Student: The target is a YokE-like PH domain-containing protein from Actinomycetes, with this sequence: MGVPGIPPYEVFATDTTLLCFDGRVLEVFGFNDTHRYHVRQEPRLEFDSGRRPRMSIVTGRDYRHTFSYDPHRLDGLRALADLLARSRPEPPSL

The starting nanobody, numbered sequentially along its chain, is: QGQLVESGGGLVQPGGSLRLSCADAGDIFRYNPMAWYRQAPGKERELVARIFGLGAIIYADFVKGRFTISRDNAKSTLYLQMNSLKPEDTAMYYCARYDRGDGGTDYWGQGTRVTVSA

Predicted complex (target, then binder):
């Protein structure tokens, strides 16, 4: 979980888009907007490499927030994706 | 919950410099992002720069290296050094704090006016 006084994980997608994660909340700081996702929403990162690389924050069945990323930053973005996967709430026992 | 107070605006000639300050009278978590926004008459408010707790900085494209955002956590003060000012930089400049502890609510100052005119 995010602990007061411990800095969050931060990674740029582009020069003007920053993703922050403190163990409980993923924040996407775009140019003029901010998007917040609690780990209970189980946010995932998806990447589409092509002529114009795009990435998405995906929650649930139908929610998708898509924006550009710089290919040179992909390693940090994948590290965030792994961190999000490890931070998912534990499912109930059978 | 705090009050943000901007200062340092004024009238300058094109090519001049100003340093804006924003004092935060409220409780600050040093890892909260802080930002400068501006609004010219008849235009929407726009981001100028944002600084994050680990030192990451976002600048708007129009800044082009002319402005520098910084903060002094010991003094609870945010700064914007503005160099090479142009007439199109004329606007009301606002300090903002993004408060993670309040669900990501933005807190705004009252603004300080910058006028760049021959």
């Amino acid at each position: 979980m995010g602990v007061p006084g411990i800095p969050p994980y931060e990674v740029f997608a582009t020069d003007t888009t920053l993703l922050c994660f403190d163990g409980r909340v993923l924040e996407v700081f775009g140019f003029n907007d901010t998007h917040r996702y609690h780990v209970r929403q189980e946010p995932r990162l998806e990447f589409d490499s092509g002529r114009r690389p795009r990435m998405s924050i995906v929650t649930g069945r139908d929610y998708r927030h898509t924006f550009s990323y710089d290919p040179h930053r992909l390693d940090g973005l994948r590290a965030l994706a792994d961190l999000l996967a490890r931070s998912r709430p534990e499912p109930p026992s059978l | 919950q705090g009050q943000l107070v901007e200062s340092g605006g004024g009238l300058v000639q094109p090519g001049g410099s100003l340093r804006l300050s924003c004092a935060d009278a409220g409780d600050i978590f040093r890892y909260n992002p802080m930002a400068w926004y501006r609004q010219a008459p008849g235009k929407e408010r726009e981001l100028v720069a944002r600084i994050f707790g680990l030192g990451a900085i976002i600048y708007a494209d129009f800044v082009k290296g002319r402005f520098t955002i910084s903060r002094d956590n010991a003094k609870s003060t945010l700064y914007l050094q503005m160099n090479s000012l142009k007439p199109e930089d004329t606007a009301m400049y606002y300090c903002a704090r993004y408060d993670r502890g309040d669900g990501g609510t933005d807190y705004w100052g009252q603004g300080t006016r910058v006028t760049v005119s021959a």

Tutor: All structures and binding effects discussed here are computed predictions, not measurements.

Student: The first candidate mutates the binder's glycine 103 to serine, in CDR3. What happens?

Tutor: Predicted binding is essentially unchanged. The backbone of Gly103 hydrogen-bonds to the target's Arg36, whereas serine only grazes that residue. However, the binder's Gly101 and Asp102 gain backbone hydrogen bonds to Arg36, and Asp102 forms a salt bridge with the target's Arg24, which may offset the loss. The starting design remains the template, meaning the best design so far, from which each candidate is made.

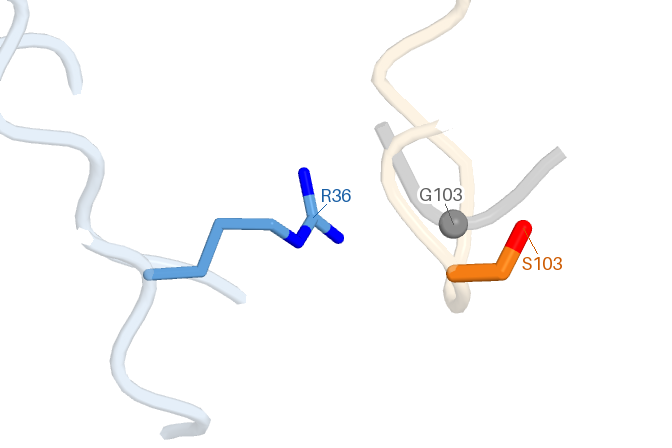
Glycine 103 to serine beside the target's Arg36, with the old residue in gray, the new one in orange and the target in blue. Only one of the repeated predictions is pictured each time, with dashes for its possible hydrogen bonds; the description keeps to bonds found in a majority of the models.

Student: What about tyrosine 98 to asparagine, also in CDR3?

Tutor: That is predicted to impair binding severely. Tyr98 hydrogen-bonds to the target's Glu27 and Arg36 while resting against Glu27, Phe29 and Thr34. Asparagine can form hydrogen bonds too, but it probably lacks the reach and the broad ring to do the same job. This is an inference, since the candidate has no reliable modelled pose.

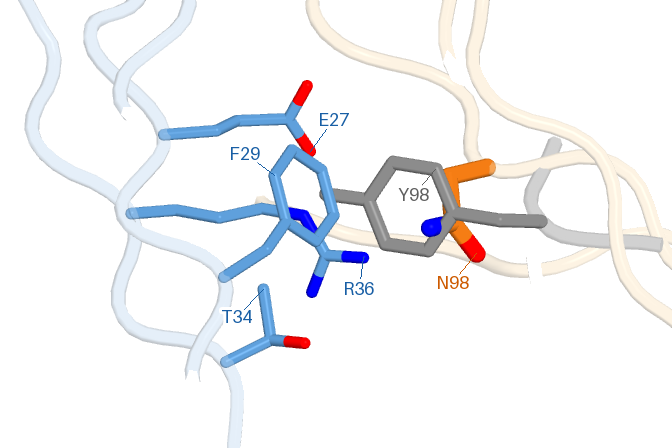
Tyrosine 98 to asparagine, with the target's Glu27, Phe29, Thr34 and Arg36.

Student: And phenylalanine 52 to tyrosine, in CDR2?

Tutor: The predicted effect is strongly negative. Phe52 sits on a hydrophobic patch formed by Leu18, Cys20 and Phe29 in the target's strands. Tyrosine adds only a hydroxyl, but burying a polar group without a partner is costly, and there may be no room for it. The new ring's placement is too uncertain to tell which applies.

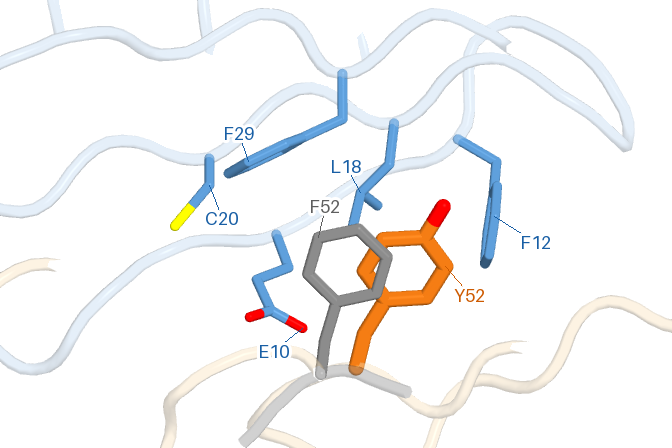
Phenylalanine 52 to tyrosine among the target's Glu10, Phe12, Leu18, Cys20 and Phe29.

Student: How does arginine 100 to leucine fare in CDR3?

Tutor: Predicted binding is much weaker. Arg100 lies against the target's Glu27 and forms a salt bridge with it. The candidate cannot be placed with confidence, but leucine is shorter and uncharged, so losing that pairing is a likely cause.

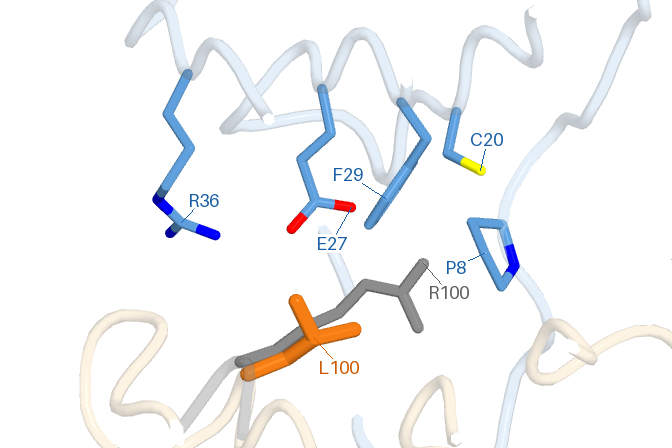
Arginine 100 to leucine, overlaid on the template's pose, with the target's Pro8, Cys20, Glu27, Phe29 and Arg36.

Student: What does tyrosine 98 to arginine do?

Tutor: It is expected to hurt, though less than asparagine. Arginine's length and flat, charged end might partly replace tyrosine's contacts with the target's Glu27 and Phe29, but it would also bring positive charge near the target's Arg36. No dependable pose is available to check this.

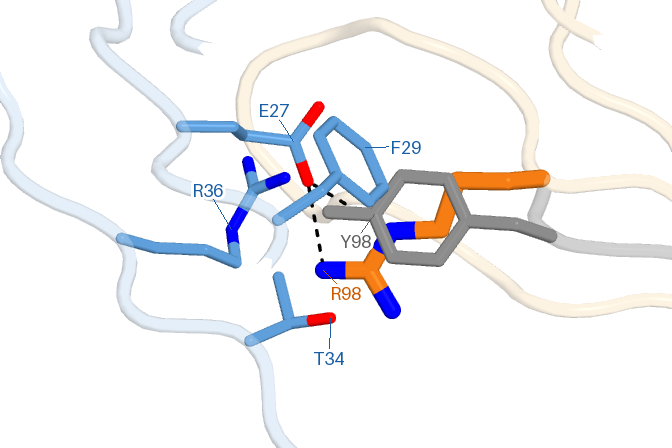
Tyrosine 98 to arginine, with the target's Glu27, Phe29, Thr34 and Arg36.

Student: Back in CDR2, what about arginine 50 to valine?

Tutor: This is predicted to diminish binding sharply. Arg50 leans on the target's Phe29, and arginine suits an aromatic neighbour because it can stack on the ring and attract its electrons. Valine is probably too short to reach, although the candidate's binding geometry is unresolved.

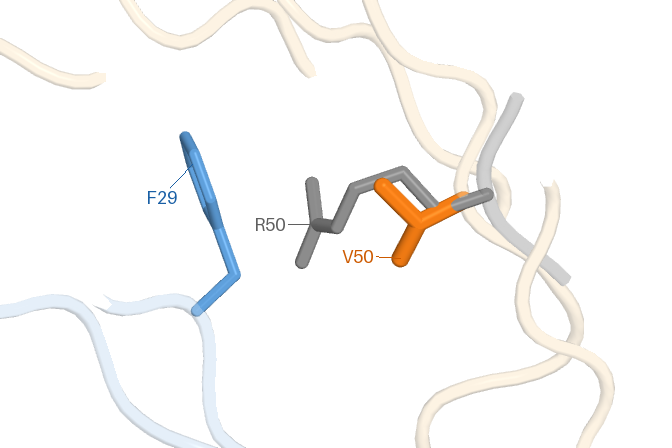
Arginine 50 to valine beside the target's Phe29.

Student: And isoleucine 58 to tyrosine, in the same loop?

Tutor: Predicted binding is far weaker. Ile58 fits against the target's Phe12 and Thr16. A longer, rigid ring may crowd a space that suits a compact hydrophobic side chain, but there is no trustworthy pose to confirm a clash.

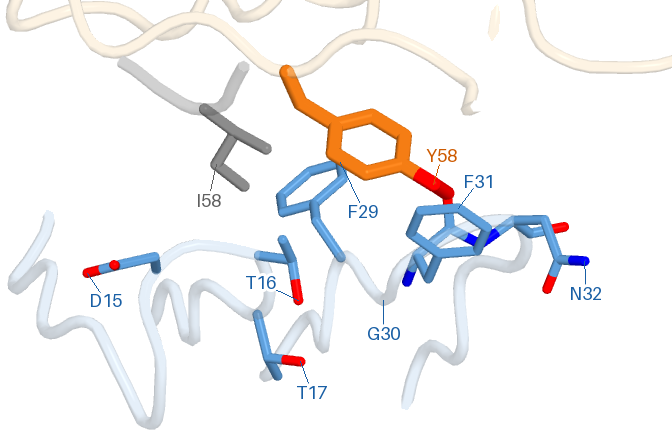
Isoleucine 58 to tyrosine, with target residues including Asp15, Thr16, Phe29 and Phe31.

Student: What happens with glycine 53 to proline, also in CDR2?

Tutor: It is predicted to improve binding greatly, and this candidate becomes the template. The contacts do not explain the gain: Gly53 only brushes the target's Glu10, and Pro53 makes no consistent contact. Glycine is very flexible while proline restricts the backbone, so the mutation may hold the loop in a shape that presents the binder's neighbouring Phe52 well.

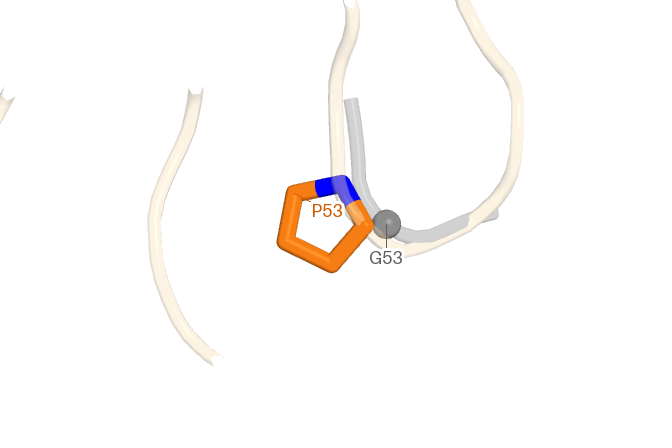
Glycine 53 to proline, with no target residue near enough to be drawn.

Student: How about glycine 104 to aspartate, in CDR3?

Tutor: That is expected to hurt a great deal. Gly104 has only marginal contact with the target's Arg36. An acid near an arginine sounds attractive, yet this candidate yields no convincing complex. Perhaps the loop needs glycine's small size or backbone freedom, though the contacts leave the cause open.

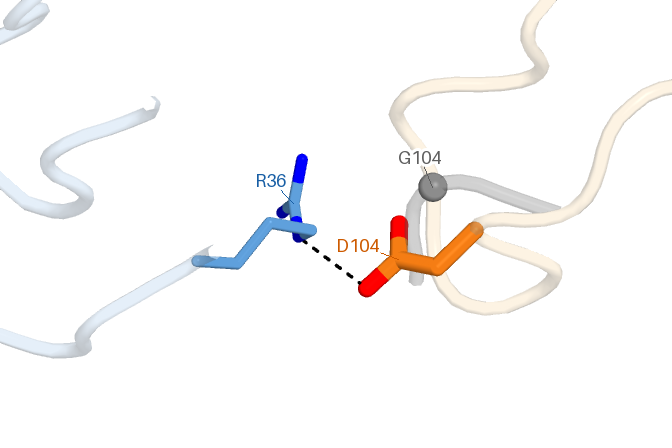
Glycine 104 to aspartate beside the target's Arg36.

Student: What about alanine 56 to tyrosine, in CDR2?

Tutor: The predicted effect is large and negative. In the current template, the methyl group of Ala56 tucks against the target's Phe12 and Leu18. Tyrosine is plausibly too bulky for such a close approach, although where it would sit is uncertain.

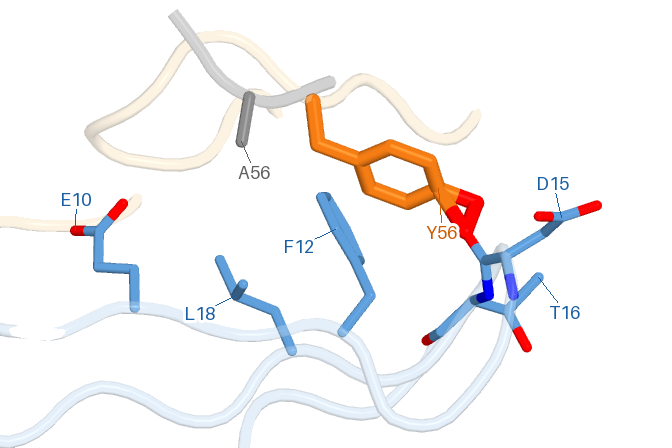
Alanine 56 to tyrosine, with the target's Glu10, Phe12, Asp15, Thr16 and Leu18.

Student: And tyrosine 98 to phenylalanine?

Tutor: It is predicted to impair binding heavily. Phenylalanine keeps the ring that meets the target's Phe29 and Thr34, but has no hydroxyl to hydrogen-bond with Glu27 and Arg36. Even without a reliable pose, this comparison suggests that the ring alone is insufficient and the polar tip matters.

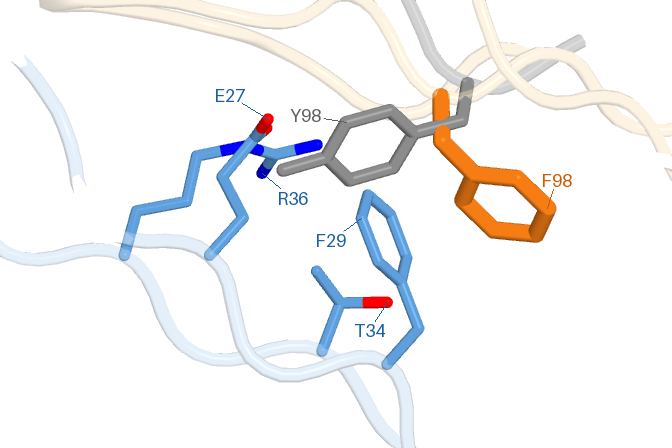
Tyrosine 98 to phenylalanine, with the target's Glu27, Phe29, Thr34 and Arg36.

Student: What does leucine 54 to lysine do in CDR2?

Tutor: It is predicted to boost binding, so Lys54 joins Pro53 in the template. Leu54 rests against the target's Glu10. Lysine keeps that contact, reaches Ile6 and hydrogen-bonds to the backbone of Pro8. Its long chain and positive tip seem better suited to a site that combines hydrophobic surface, an acid and an accessible backbone. Elsewhere, the binder's Tyr31 and Pro53 gain contacts with the target's Val3 and Ile6 respectively, while Ala56 loses touch with the target's Leu18.

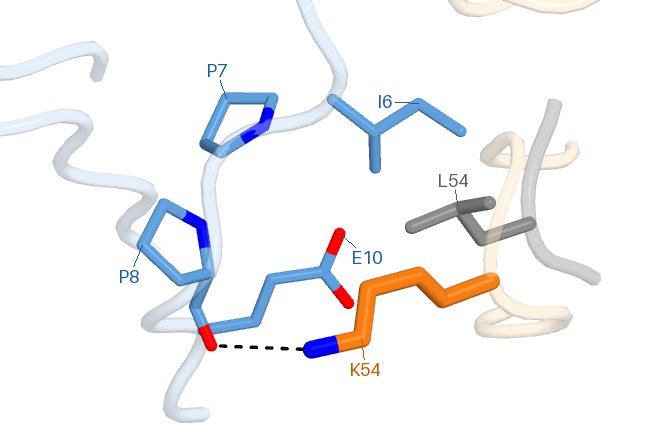
Leucine 54 to lysine, with the target's Ile6, Pro7, Pro8 and Glu10.

Student: How does arginine 50 to tyrosine compare with that template?

Tutor: Its predicted binding is much weaker. Tyrosine could in principle replace arginine against the target's Phe29, but no well-defined pose emerges. Arginine's flexibility or positive charge may matter more than simply having a large, flat group.

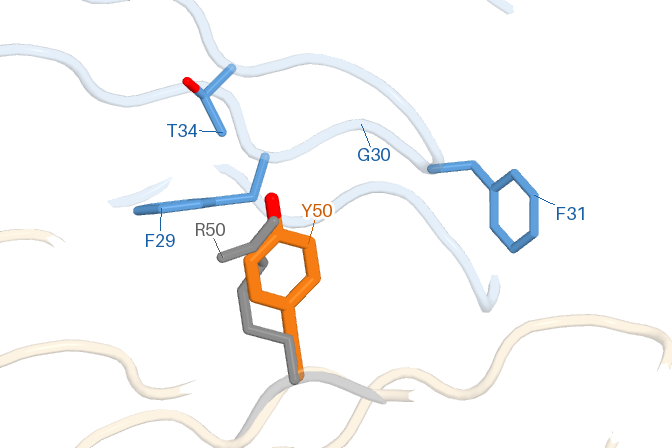
Arginine 50 to tyrosine, overlaid on the template's pose, with the target's Phe29, Gly30, Phe31 and Thr34.

Student: And arginine 50 to glutamate?

Tutor: Again the predicted effect is strongly negative, and the pose is unreliable. A negative charge is a poor partner for the electron-rich face of the target's Phe29. Together with valine and tyrosine, this points to a preference for a long, positive side chain.

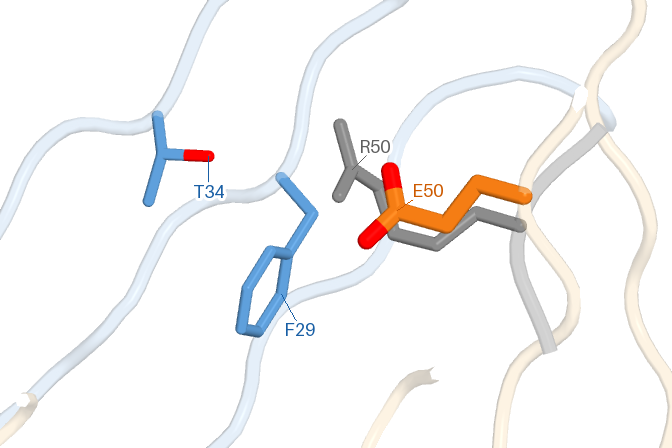
Arginine 50 to glutamate, with the target's Phe29 and Thr34.

Student: In CDR1, what about tyrosine 31 to valine?

Tutor: The predicted effect is neutral, so the template keeps tyrosine. Tyr31 lies against the target's Val3 and Gly5, while valine merely skims Pro4 and Gly5. These contacts near the target's N-terminus apparently contribute little.

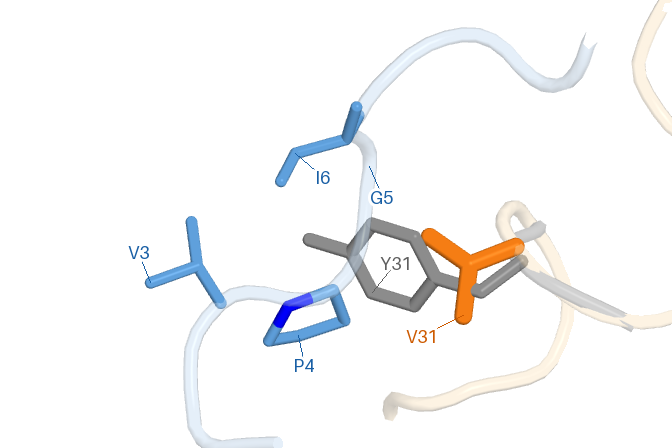
Tyrosine 31 to valine, with the target's Val3, Pro4, Gly5 and Ile6.

Student: What happens with alanine 56 to glutamine?

Tutor: It is predicted to diminish binding. Gln56 keeps alanine's contact with the target's Phe12 and adds a hydrogen bond to Glu10, while the binder's Lys54 gains one to the backbone of the target's Pro7. The contacts therefore do not account for the loss. As with tyrosine here, size may be the problem, and new hydrogen bonds need not repay the cost of stripping water from polar groups.

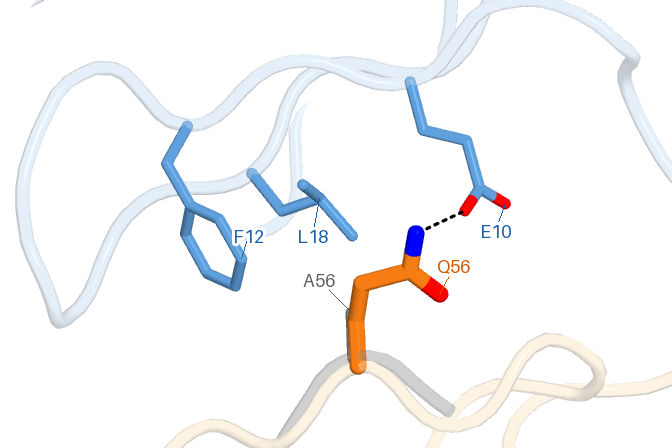
Alanine 56 to glutamine, with the target's Glu10, Phe12 and Leu18.

Student: And tyrosine 59 to isoleucine, in CDR2?

Tutor: This is expected to help, and the candidate becomes the template. Both residues make only glancing contact with the target's Thr16 and Phe31, and the binder's Tyr31 loses its contact with the target's Val3, so the interface offers no clear explanation. Isoleucine favors an extended backbone and might steady this stretch of the binder.

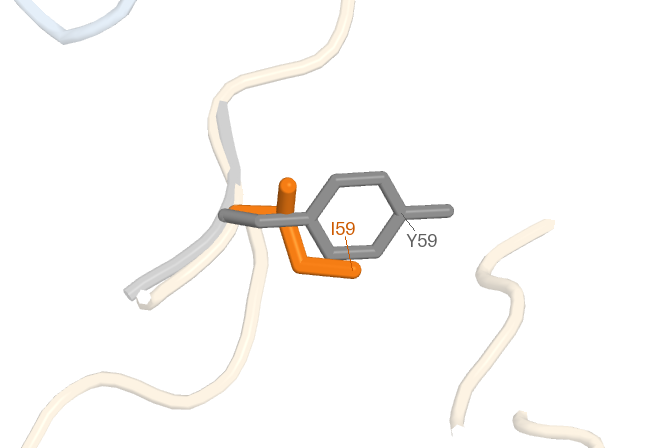
Tyrosine 59 to isoleucine, with no target residue close enough to appear.

Student: Which design ranks highest overall?

Tutor: The one combining glycine 53 to proline, leucine 54 to lysine and tyrosine 59 to isoleucine. Its predicted binding is much stronger than the starting design's, and its interface is modelled with confidence. Its sequence is: QGQLVESGGGLVQPGGSLRLSCADAGDIFRYNPMAWYRQAPGKERELVARIFPKGAIIIADFVKGRFTISRDNAKSTLYLQMNSLKPEDTAMYYCARYDRGDGGTDYWGQGTRVTVSA

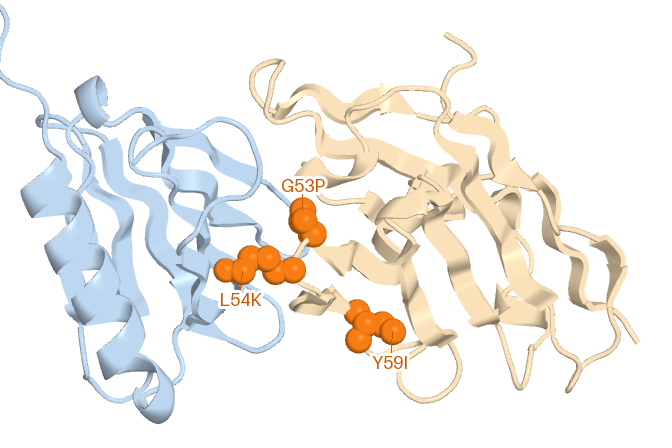
The whole final complex, with the target in pale blue, the binder in pale orange and the side chains that differ from the start as orange spheres.

Student: So what does this target want from a binder?

Tutor: The predictions favor a binder that covers the hydrophobic face of the target's strands and satisfies the charges beside it. That means phenylalanine at binder position 52 against the target's Leu18, Cys20 and Phe29, with arginine at 50 also meeting Phe29. In CDR3, they favor tyrosine at 98, with its ring against the target's Phe29 and Thr34 and a hydrogen bond to Arg36, and arginine at 100 paired with the target's Glu27.

Around that core, they favor a small alanine at 56 against the target's Phe12, a compact isoleucine at 58 by Thr16 and Phe31, and lysine at 54 reaching Ile6, Glu10 and the Pro8 backbone. Proline at 53 and isoleucine at 59 are expected to help, possibly by shaping CDR2, while positions 31 and 103 tolerate valine and serine respectively.

The predictions argue against extra bulk at 56 or 58, aspartate at 104, and giving up the arginine at 50 or 100. They are also sensitive to a single hydroxyl, which is best left off at 52 and kept at 98.